Designing a minibinder against YbeY

The target is the YbeY metalloendoribonuclease from Myxinidae, or possibly one domain of it: MGLVIRNAQVAVRIRRALLRQNVARLRALAGAQSARLAVLCSSSERMRALNRTYCGHDEVTDVLAFPNLQIEELGKLPELEYPEDCNLGDIFLGVEYIQDLGRNDNASQECSAEHLHNLLTITTLHGICHLLGYTHESEADWRQMFQKEKDILEDYGRLTGVFLSPLTAMKY

The starting design is an 83-residue minibinder: MIERLIALAKNPDSSLEEIIDLYLEVSNSPEVYQNPYFEKVEETMDSAFFGIVRVARNGLSEEEAERYKQILINALEYLEEAQ

Computed backbone of the complex, before any changes:
């Protein structure tokens, strides 16, 4: 409970139940199972508008994370007076952009539903790590975030048999 | 809001685009995702929805549109009756 997958676009077919299952596993492995989380599958137009408004970049992007918690210790949920108020925040996924990344990874120029949802999964994890206070503004910050993503994905692979690489490895 | 979408999908004068727009609003509403039976029909609803999108975008037959609409209606009525 407390995990919502919403779809606000029509360009890319999203299997919400599959994504919810994968994200629920990631949230638990990140130690954030008790926190609410919303993941919103969004159009490129919406992602560009959000990126412009809140980040100052007028361009499409793969993910935007909007935290609701003040993280005092990296990767850990804060202790709240009312536990029911624990809302990790919102993650917006630019699903068209992510699908295009999947096509570029494949010599056949097709992005399978499985590959797409693997990309959505690692991209959501990247967003979860941002909501837990991780950044990649410096090389040291990048290494911390990369290691967190890697550790979670290794555990994810042991549970699911699906072995994925961190999104942060694909970024600088 | 489920009743509005059912009525729209059953109305022969409704465009596929109207159905698509209302579905996006309804399927993301608390009325739907908090429904205890939502998980039973979620894949069916979303599959029918993307079928409707495909017909609207590609200009496929009215027969295909009606099949997807009926699948969507049945799933929505299941949610409504379970209330």
């Amino acid at each position: 409970m407390g995990l919502v997958i919403r779809n606000a676009q029509v360009a890319v077919r999203i299997r919400r139940a599959l994504l919810r299952q994968n994200v629920a596993r990631l949230r638990a492995l990140a130690g954030a199972q008790s926190a609410r989380l919303a993941v919103l599958c969004s159009s490129s137009e919406r992602m560009r508008a959000l990126n412009r408004t809140y980040c100052g970049h007028d361009e499409v992007t793969d993910v935007l994370a909007f935290p609701n918690l003040q993280i005092e210790e990296l990767g850990k949920l804060p202790e709240l007076e009312y536990p029911e108020d624990c809302n990790l925040g919102d993650i917006f996924l630019g699903v068209e952009y992510i699908q295009d990344l999947g096509r570029n990874d494949n010599a056949s120029q097709e992005c399978s539903a499985e590959h797409l949802h693997n990309l959505l999964t690692i991209t959501t994890l990247h967003g979860i790590c941002h909501l837990l206070g991780y950044t990649h503004e410096s090389e040291a910050d990048w290494r911390q975030m990369f290691q967190k993503e890697k550790d979670i994905l290794e555990d994810y692979g042991r549970l699911t048999g699906v072995f994925l690489s961190p999104l942060t490895a694909m970024k600088y | 809001m489920i009743e509005r979408l059912i009525a729209l999908a059953k109305n022969p004068d409704s465009s596929l685009e109207e159905i698509i727009d209302l579905y996006l609003e309804v399927s993301n509403s608390p009325e739907v995702y908090q429904n205890p039976y939502f998980e039973k029909v979620e894949e069916t609803m979303d599959s029918a929805f993307f079928g409707i999108v495909r017909v609207a975008r590609n200009g496929l037959s009215e027969e295909e549109a009606e099949r997807y609409k009926q699948i969507l209606i049945n799933a929505l009525e299941y949610l409504e009756e379970a209330q």

The site covers the target's strand from Val4 to Asn7, its loop from Gln9 to Arg15, and helical Arg16, Ala17 and Arg20. Binder Asn28 and Tyr33 meet the strand, while the binder's fourth helix sets acidic residues against arginines and greasy ones against the loop. All structures and binding changes here are computed by a model, not measured. Each variant mutates the running best, initially the starting design, and is compared with it.

Q: What does Asp46Asn/Phe49Ile/Phe50Leu do?

A: It is expected to be a much weaker binder, and the model cannot place it reliably. Binder Asp46 forms a salt bridge with target Arg16, which neutral asparagine cannot do. Both phenylalanines rest on target Val10, with Phe50 also covering Val12 and Arg13. Lost charge and reduced bulk could each contribute.

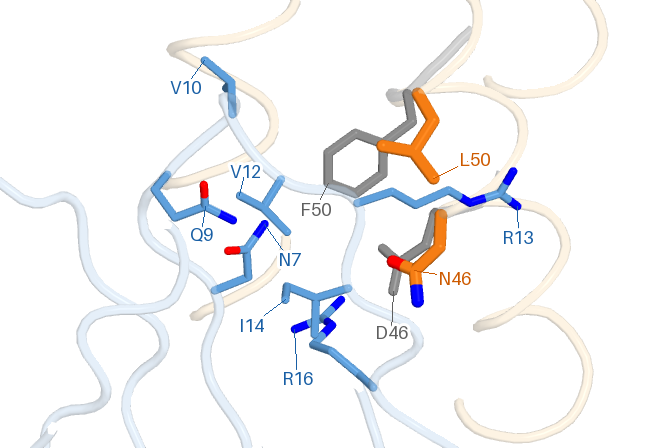
Phe50Leu and Asp46Asn on the earlier pose near target Val10, Arg13 and Arg16, with old side chains gray, new ones orange and target residues blue. Only one of the repeated predictions is pictured each time, with dashes for its possible hydrogen bonds; the discussion ignores those that don't recur across predictions.

Q: How does Asn28Asp/Ser47Arg/Arg57Ala fare?

A: A much weaker binder is expected, with no dependable placement. In the second helix, binder Asn28 touches target Arg6 and hydrogen-bonds to Arg16 and the Asn7 backbone. Aspartate lacks its hydrogen-donating amide. Binder Ser47 and Arg57 only graze target Arg13 and Val10, respectively, though an arginine at 47 might be repelled by the target's.

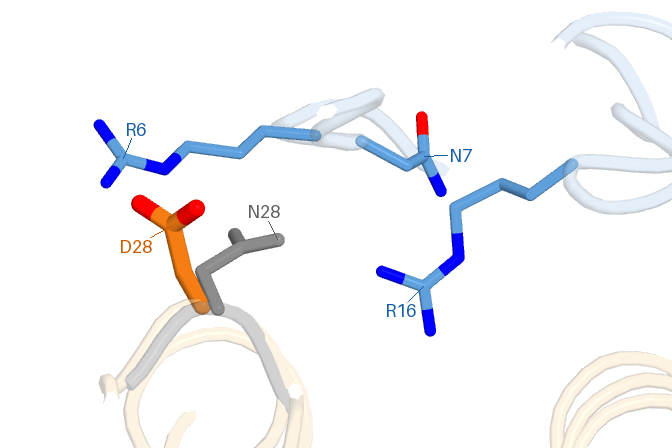
Asn28Asp on the earlier pose, with target Arg6, Asn7 and Arg16.

Q: What about Ala9Leu/Glu43Asp/Gln70Ser/Ala82Asn?

A: It is expected to bind about equally well, and the running best stays. The shorter Asp43 keeps the salt bridge to target Arg15 and adds a backbone hydrogen bond with Arg13. The other mutations make no lasting contact, while binder Ile20 replaces Val53 against target Val10.

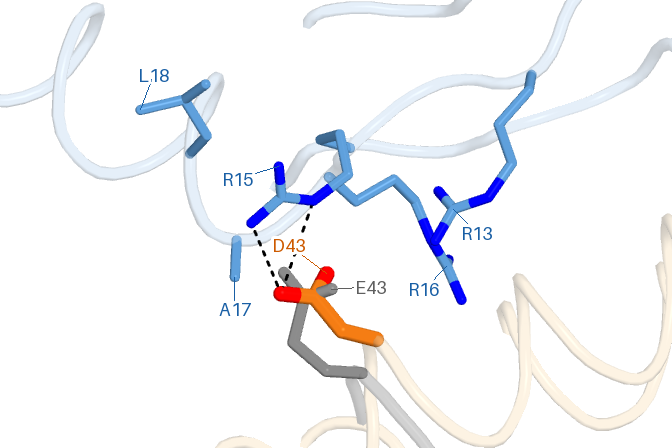
Glu43Asp with target Arg13, Arg15 and Arg16.

Q: What comes of Asp46Glu/Val53Leu?

A: The model expects a much weaker binder and finds no convincing arrangement. Both mutations preserve chemistry but add a carbon, one facing target Arg16 and the other target Val10. The fit may be too close for extra length at one or both.

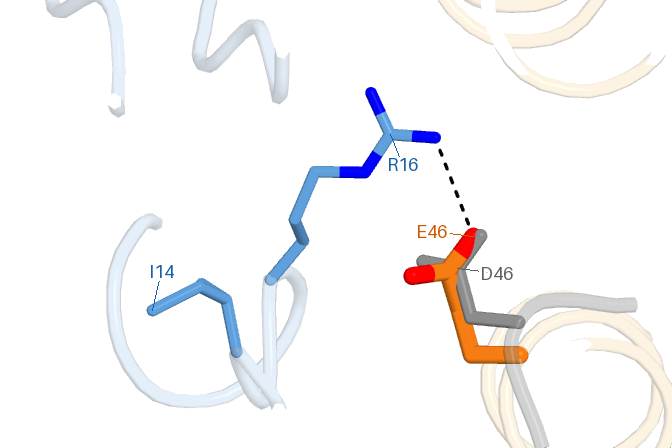
Asp46Glu with target Ile14 and Arg16.

Q: And Asn28Met/Tyr33Asn/Glu43Tyr/Phe50Tyr?

A: This variant is expected to be a far weaker binder, its position uncertain. Methionine cannot reproduce Asn28's hydrogen bonds, and Tyr43 has no charge for target Arg15. Asn33 gives up a ring that touches target Val4 and hydrogen-bonds to Arg6, while Tyr50 brings a hydroxyl to a largely greasy contact. The effects cannot be separated.

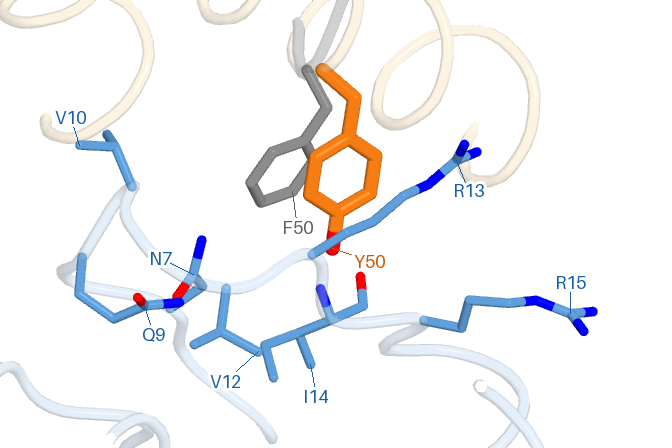
Phe50Tyr on the earlier pose, near target Val10, Val12 and Arg13.

Q: How does Phe38Ala/Phe50Leu compare?

A: It is expected to be a weaker binder, and it docks differently. Binder Phe38 only brushes target Arg16 and Arg20, whereas Ala38 lies against target Val4. Leu50 has no stable contact, suggesting that the ring helps anchor the original arrangement, although either mutation could drive the shift.

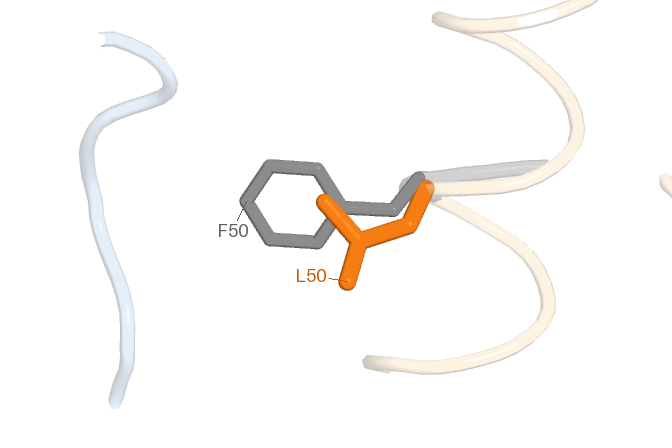
Phe50Leu, with the old binder laid onto the new pose and no target residue near enough to draw.

Q: What happens with Tyr33Leu/Phe38Leu/Glu43Ile/Phe49Ala?

A: Expected binding is much weaker, and no trustworthy complex emerges. Three binder rings disappear, including those against target Val4 and Val10, and isoleucine cannot form a salt bridge with target Arg15. Any of these losses might matter.

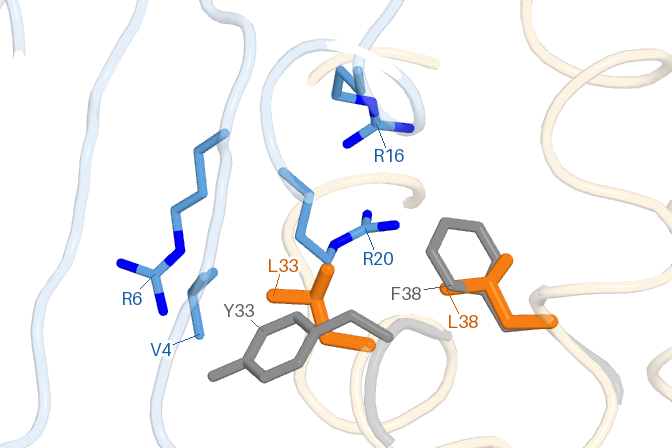
Tyr33Leu and Phe38Leu on the earlier pose, with target Val4, Arg6, Arg16 and Arg20.

Q: What does Glu42Met/Glu43Gln/Asp46Glu/Ser47Arg bring?

A: A far weaker binder is the expectation, with docking unresolved. The mutations remove the charges that pair binder Glu42 with target Arg16 and Arg20, and binder Glu43 with target Arg15. They also lengthen Asp46 and add a positive charge near target Arg13. Together they may suit this basic surface poorly.

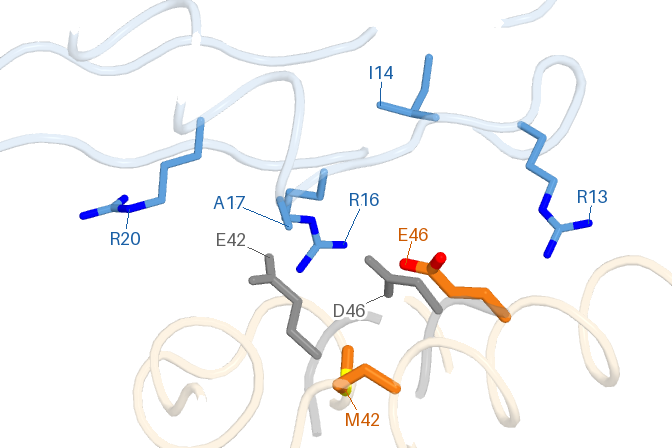
Asp46Glu and Glu42Met near target Arg16, Ala17 and Arg20.

Q: How does Glu39Leu/Glu42Leu do?

A: It is expected to be a stronger binder and becomes the running best. In the fourth helix, Glu39 has no persistent contact, but Leu39 lies against target Arg20. Leu42 gives up both salt bridges, staying against target Ala17 and resting on Arg16. Binder Ser27 gains a hydrogen bond to that same Arg16. Arginine has a hydrocarbon stem beneath its charged tip, and covering it plausibly repays the lost charge pairs, though neither leucine is tested alone.

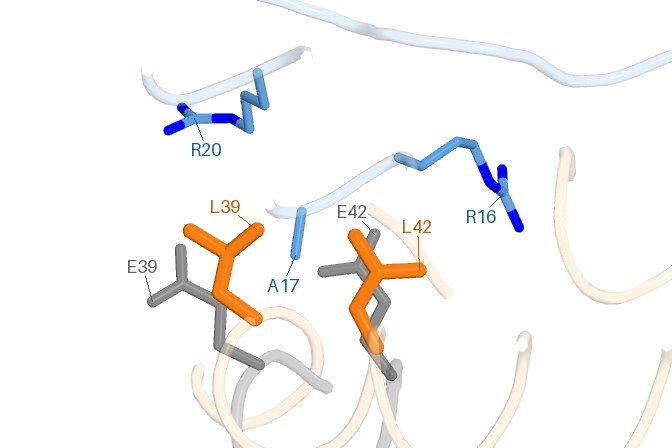
Glu42Leu and Glu39Leu with target Arg16, Ala17 and Arg20.

Q: What follows from Leu24Tyr/Phe49Tyr/Phe50Leu/Arg57Phe?

A: It is expected to be a much weaker binder, lacking a reliable placement. In the running best, Phe50 also reaches target Ile14, and Arg57 hydrogen-bonds to the target's Val10 backbone. Leucine offers less surface, and phenylalanine cannot make that bond. The tyrosines replace Leu24, which skims target Asn7, Gln9 and Val10, and Phe49, which touches Val10, so they may crowd the loop.

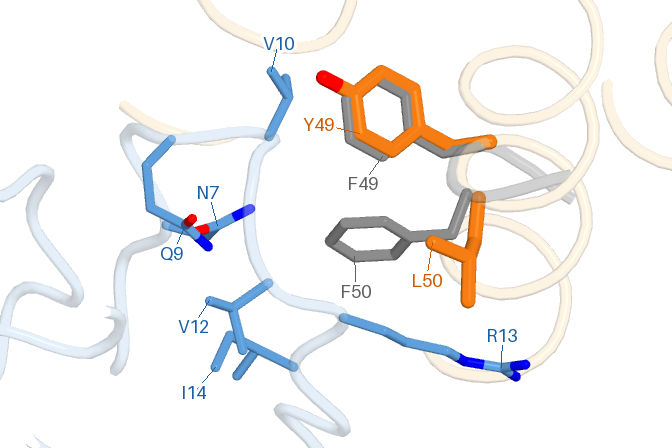
Phe50Leu and Phe49Tyr on the earlier pose, near target Val10, Val12 and Ile14.

Q: What about Ala9Val/Ala82Gly?

A: The model expects a much weaker binder and cannot settle on a complex. Neither alanine, in the binder's first and last helices, steadily touches the target, so contacts do not explain this. Valine and glycine favor helices less than alanine does, which might affect the fold.

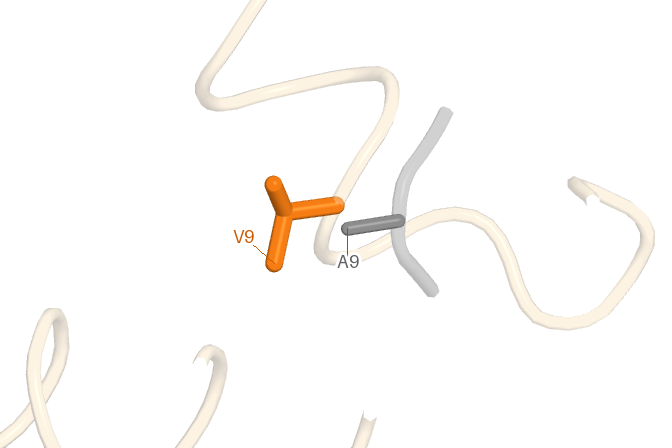
Ala9Val on the earlier pose, with no target residue close enough to show.

Q: Where does Asn28Gln/Leu39Gln lead?

A: To what is expected to be a much weaker binder, with an uncertain position. Gln28 retains an amide, but its length may misalign the bonds to target Asn7 and Arg16. Gln39 puts a polar group where leucine covers target Arg20. Either could be responsible.

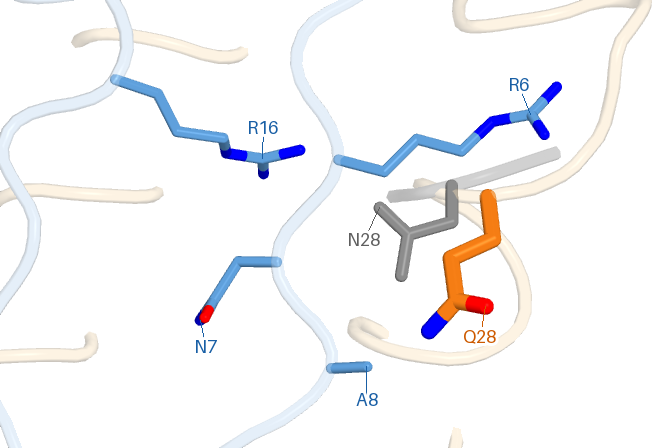
Asn28Gln on the earlier pose, with target Arg6, Asn7 and Arg16.

Q: How does Arg4Lys/Tyr33Met/Glu43Asp/Glu81Ala turn out?

A: A stronger binder is expected, and all four mutations carry forward. In the third helix, Tyr33 by now touches target Val4 and hydrogen-bonds to Arg16 and the Ile5 backbone. Met33 drops those bonds and nestles against target Val4 and Arg6, perhaps because a flexible, greasy chain fits the strand well. Asp43 keeps the bridge to target Arg15, and binder positions 4 and 81 make no steady contact. No single mutation can be credited.

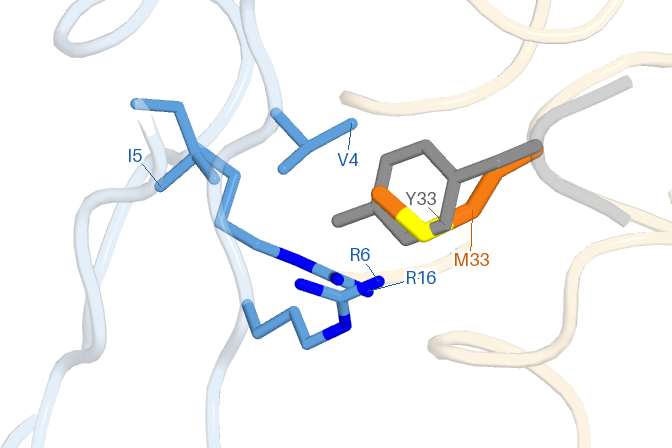
Tyr33Met with target Val4, Ile5, Arg6 and Arg16.

Q: And Gln34Glu/Tyr37Arg?

A: This is expected to be a weaker binder. Neither position, in the third helix and following loop, holds the target before or after. Yet binder Phe50 loses target Ile14, and binder Val53 and Arg57 both lose target Val10, suggesting an indirect loosening at the target's loop.

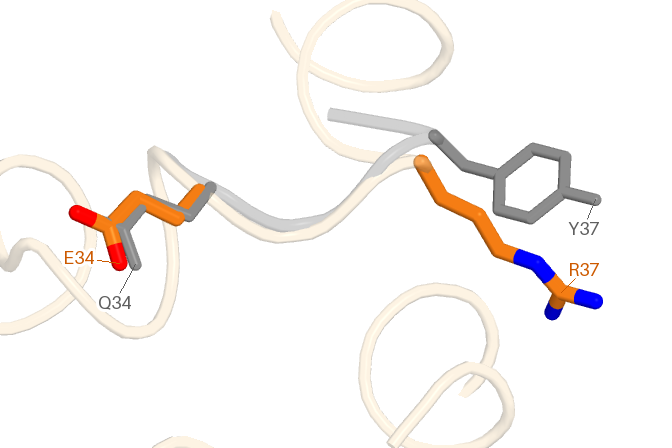
Gln34Glu and Tyr37Arg, with no target residue in drawing range.

Q: What does Leu8Val/Glu64Lys do?

A: The expectation is a weaker binder. These positions in the first and last helices have no lasting target contact, but binder Phe50 loses target Ile14. A small shift within the binder is possible, though the contacts do not show why.

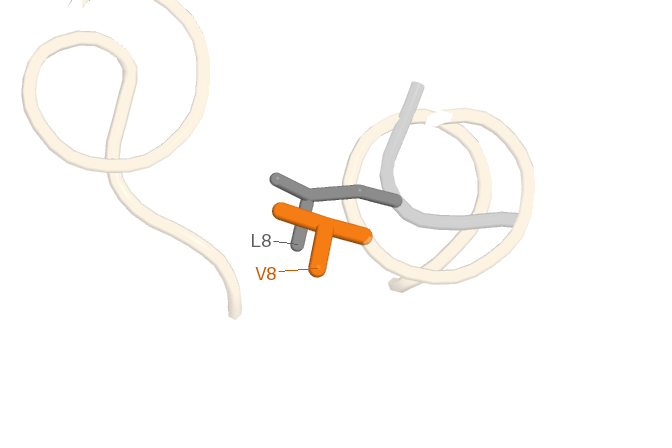
Leu8Val, with no target residue near enough to appear.

Q: How does Ile2Leu/Lys40Asp/Ser61Asp fare?

A: It is expected to be a stronger binder and becomes the running best. None of these positions, in the first helix, fourth helix and a loop, steadily contacts the target before or after, leaving the gain unexplained by contacts. Added negative charge may complement the site's arginines from a distance.

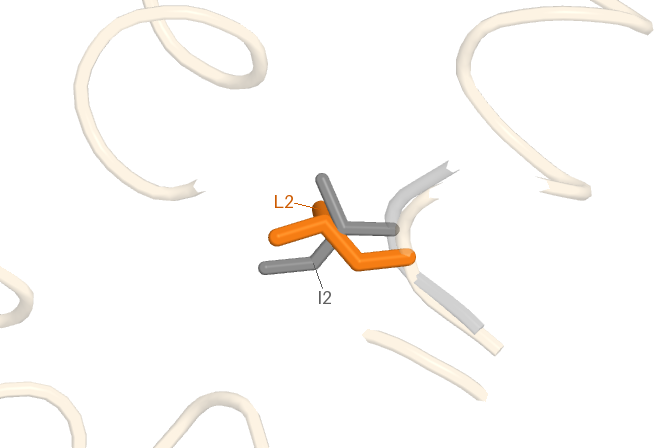
Ile2Leu, with no target residue close enough to draw.

The best design overall carries Glu39Leu/Glu42Leu, Arg4Lys/Tyr33Met/Glu43Asp/Glu81Ala and Ile2Leu/Lys40Asp/Ser61Asp. It has a confidently modelled interface and is expected to be a much stronger binder than the start: MLEKLIALAKNPDSSLEEIIDLYLEVSNSPEVMQNPYFLDVLDTMDSAFFGIVRVARNGLDEEEAERYKQILINALEYLEAAQ

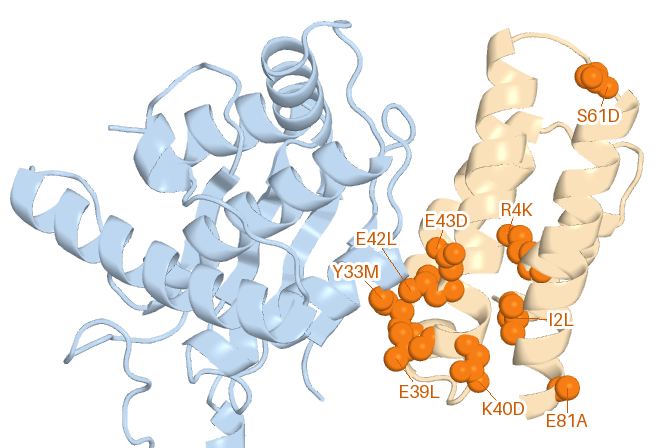
The final complex, with the target pale blue, the binder pale orange and side chains that differ from the start as orange spheres.

For this target, the predictions favor pairing some arginines with acids and covering others with greasy side chains. Binder position 43 takes either acid opposite target Arg15, and Asp46 pairs with target Arg16. Binder Leu39 and Leu42 cover target Arg20, Arg16 and Ala17, while Met33 lies on target Val4 and Arg6. Binder Phe50 spans target Val10, Val12, Arg13 and Ile14, helped by Val53 at Val10. Hydrogen bonds complete the interface: binder Ser27 to target Arg16, Asn28 to Arg16 and the Asn7 backbone, Ser47 to Arg13, and Arg57 to the Val10 backbone.

The predictions argue against replacing binder Asn28, Asp46 or Phe50, even conservatively, removing the charge at 43, or putting arginine at 47, although each of these is tested only alongside other mutations. Positions away from the target also need care, since mutations there shift predicted binding in both directions.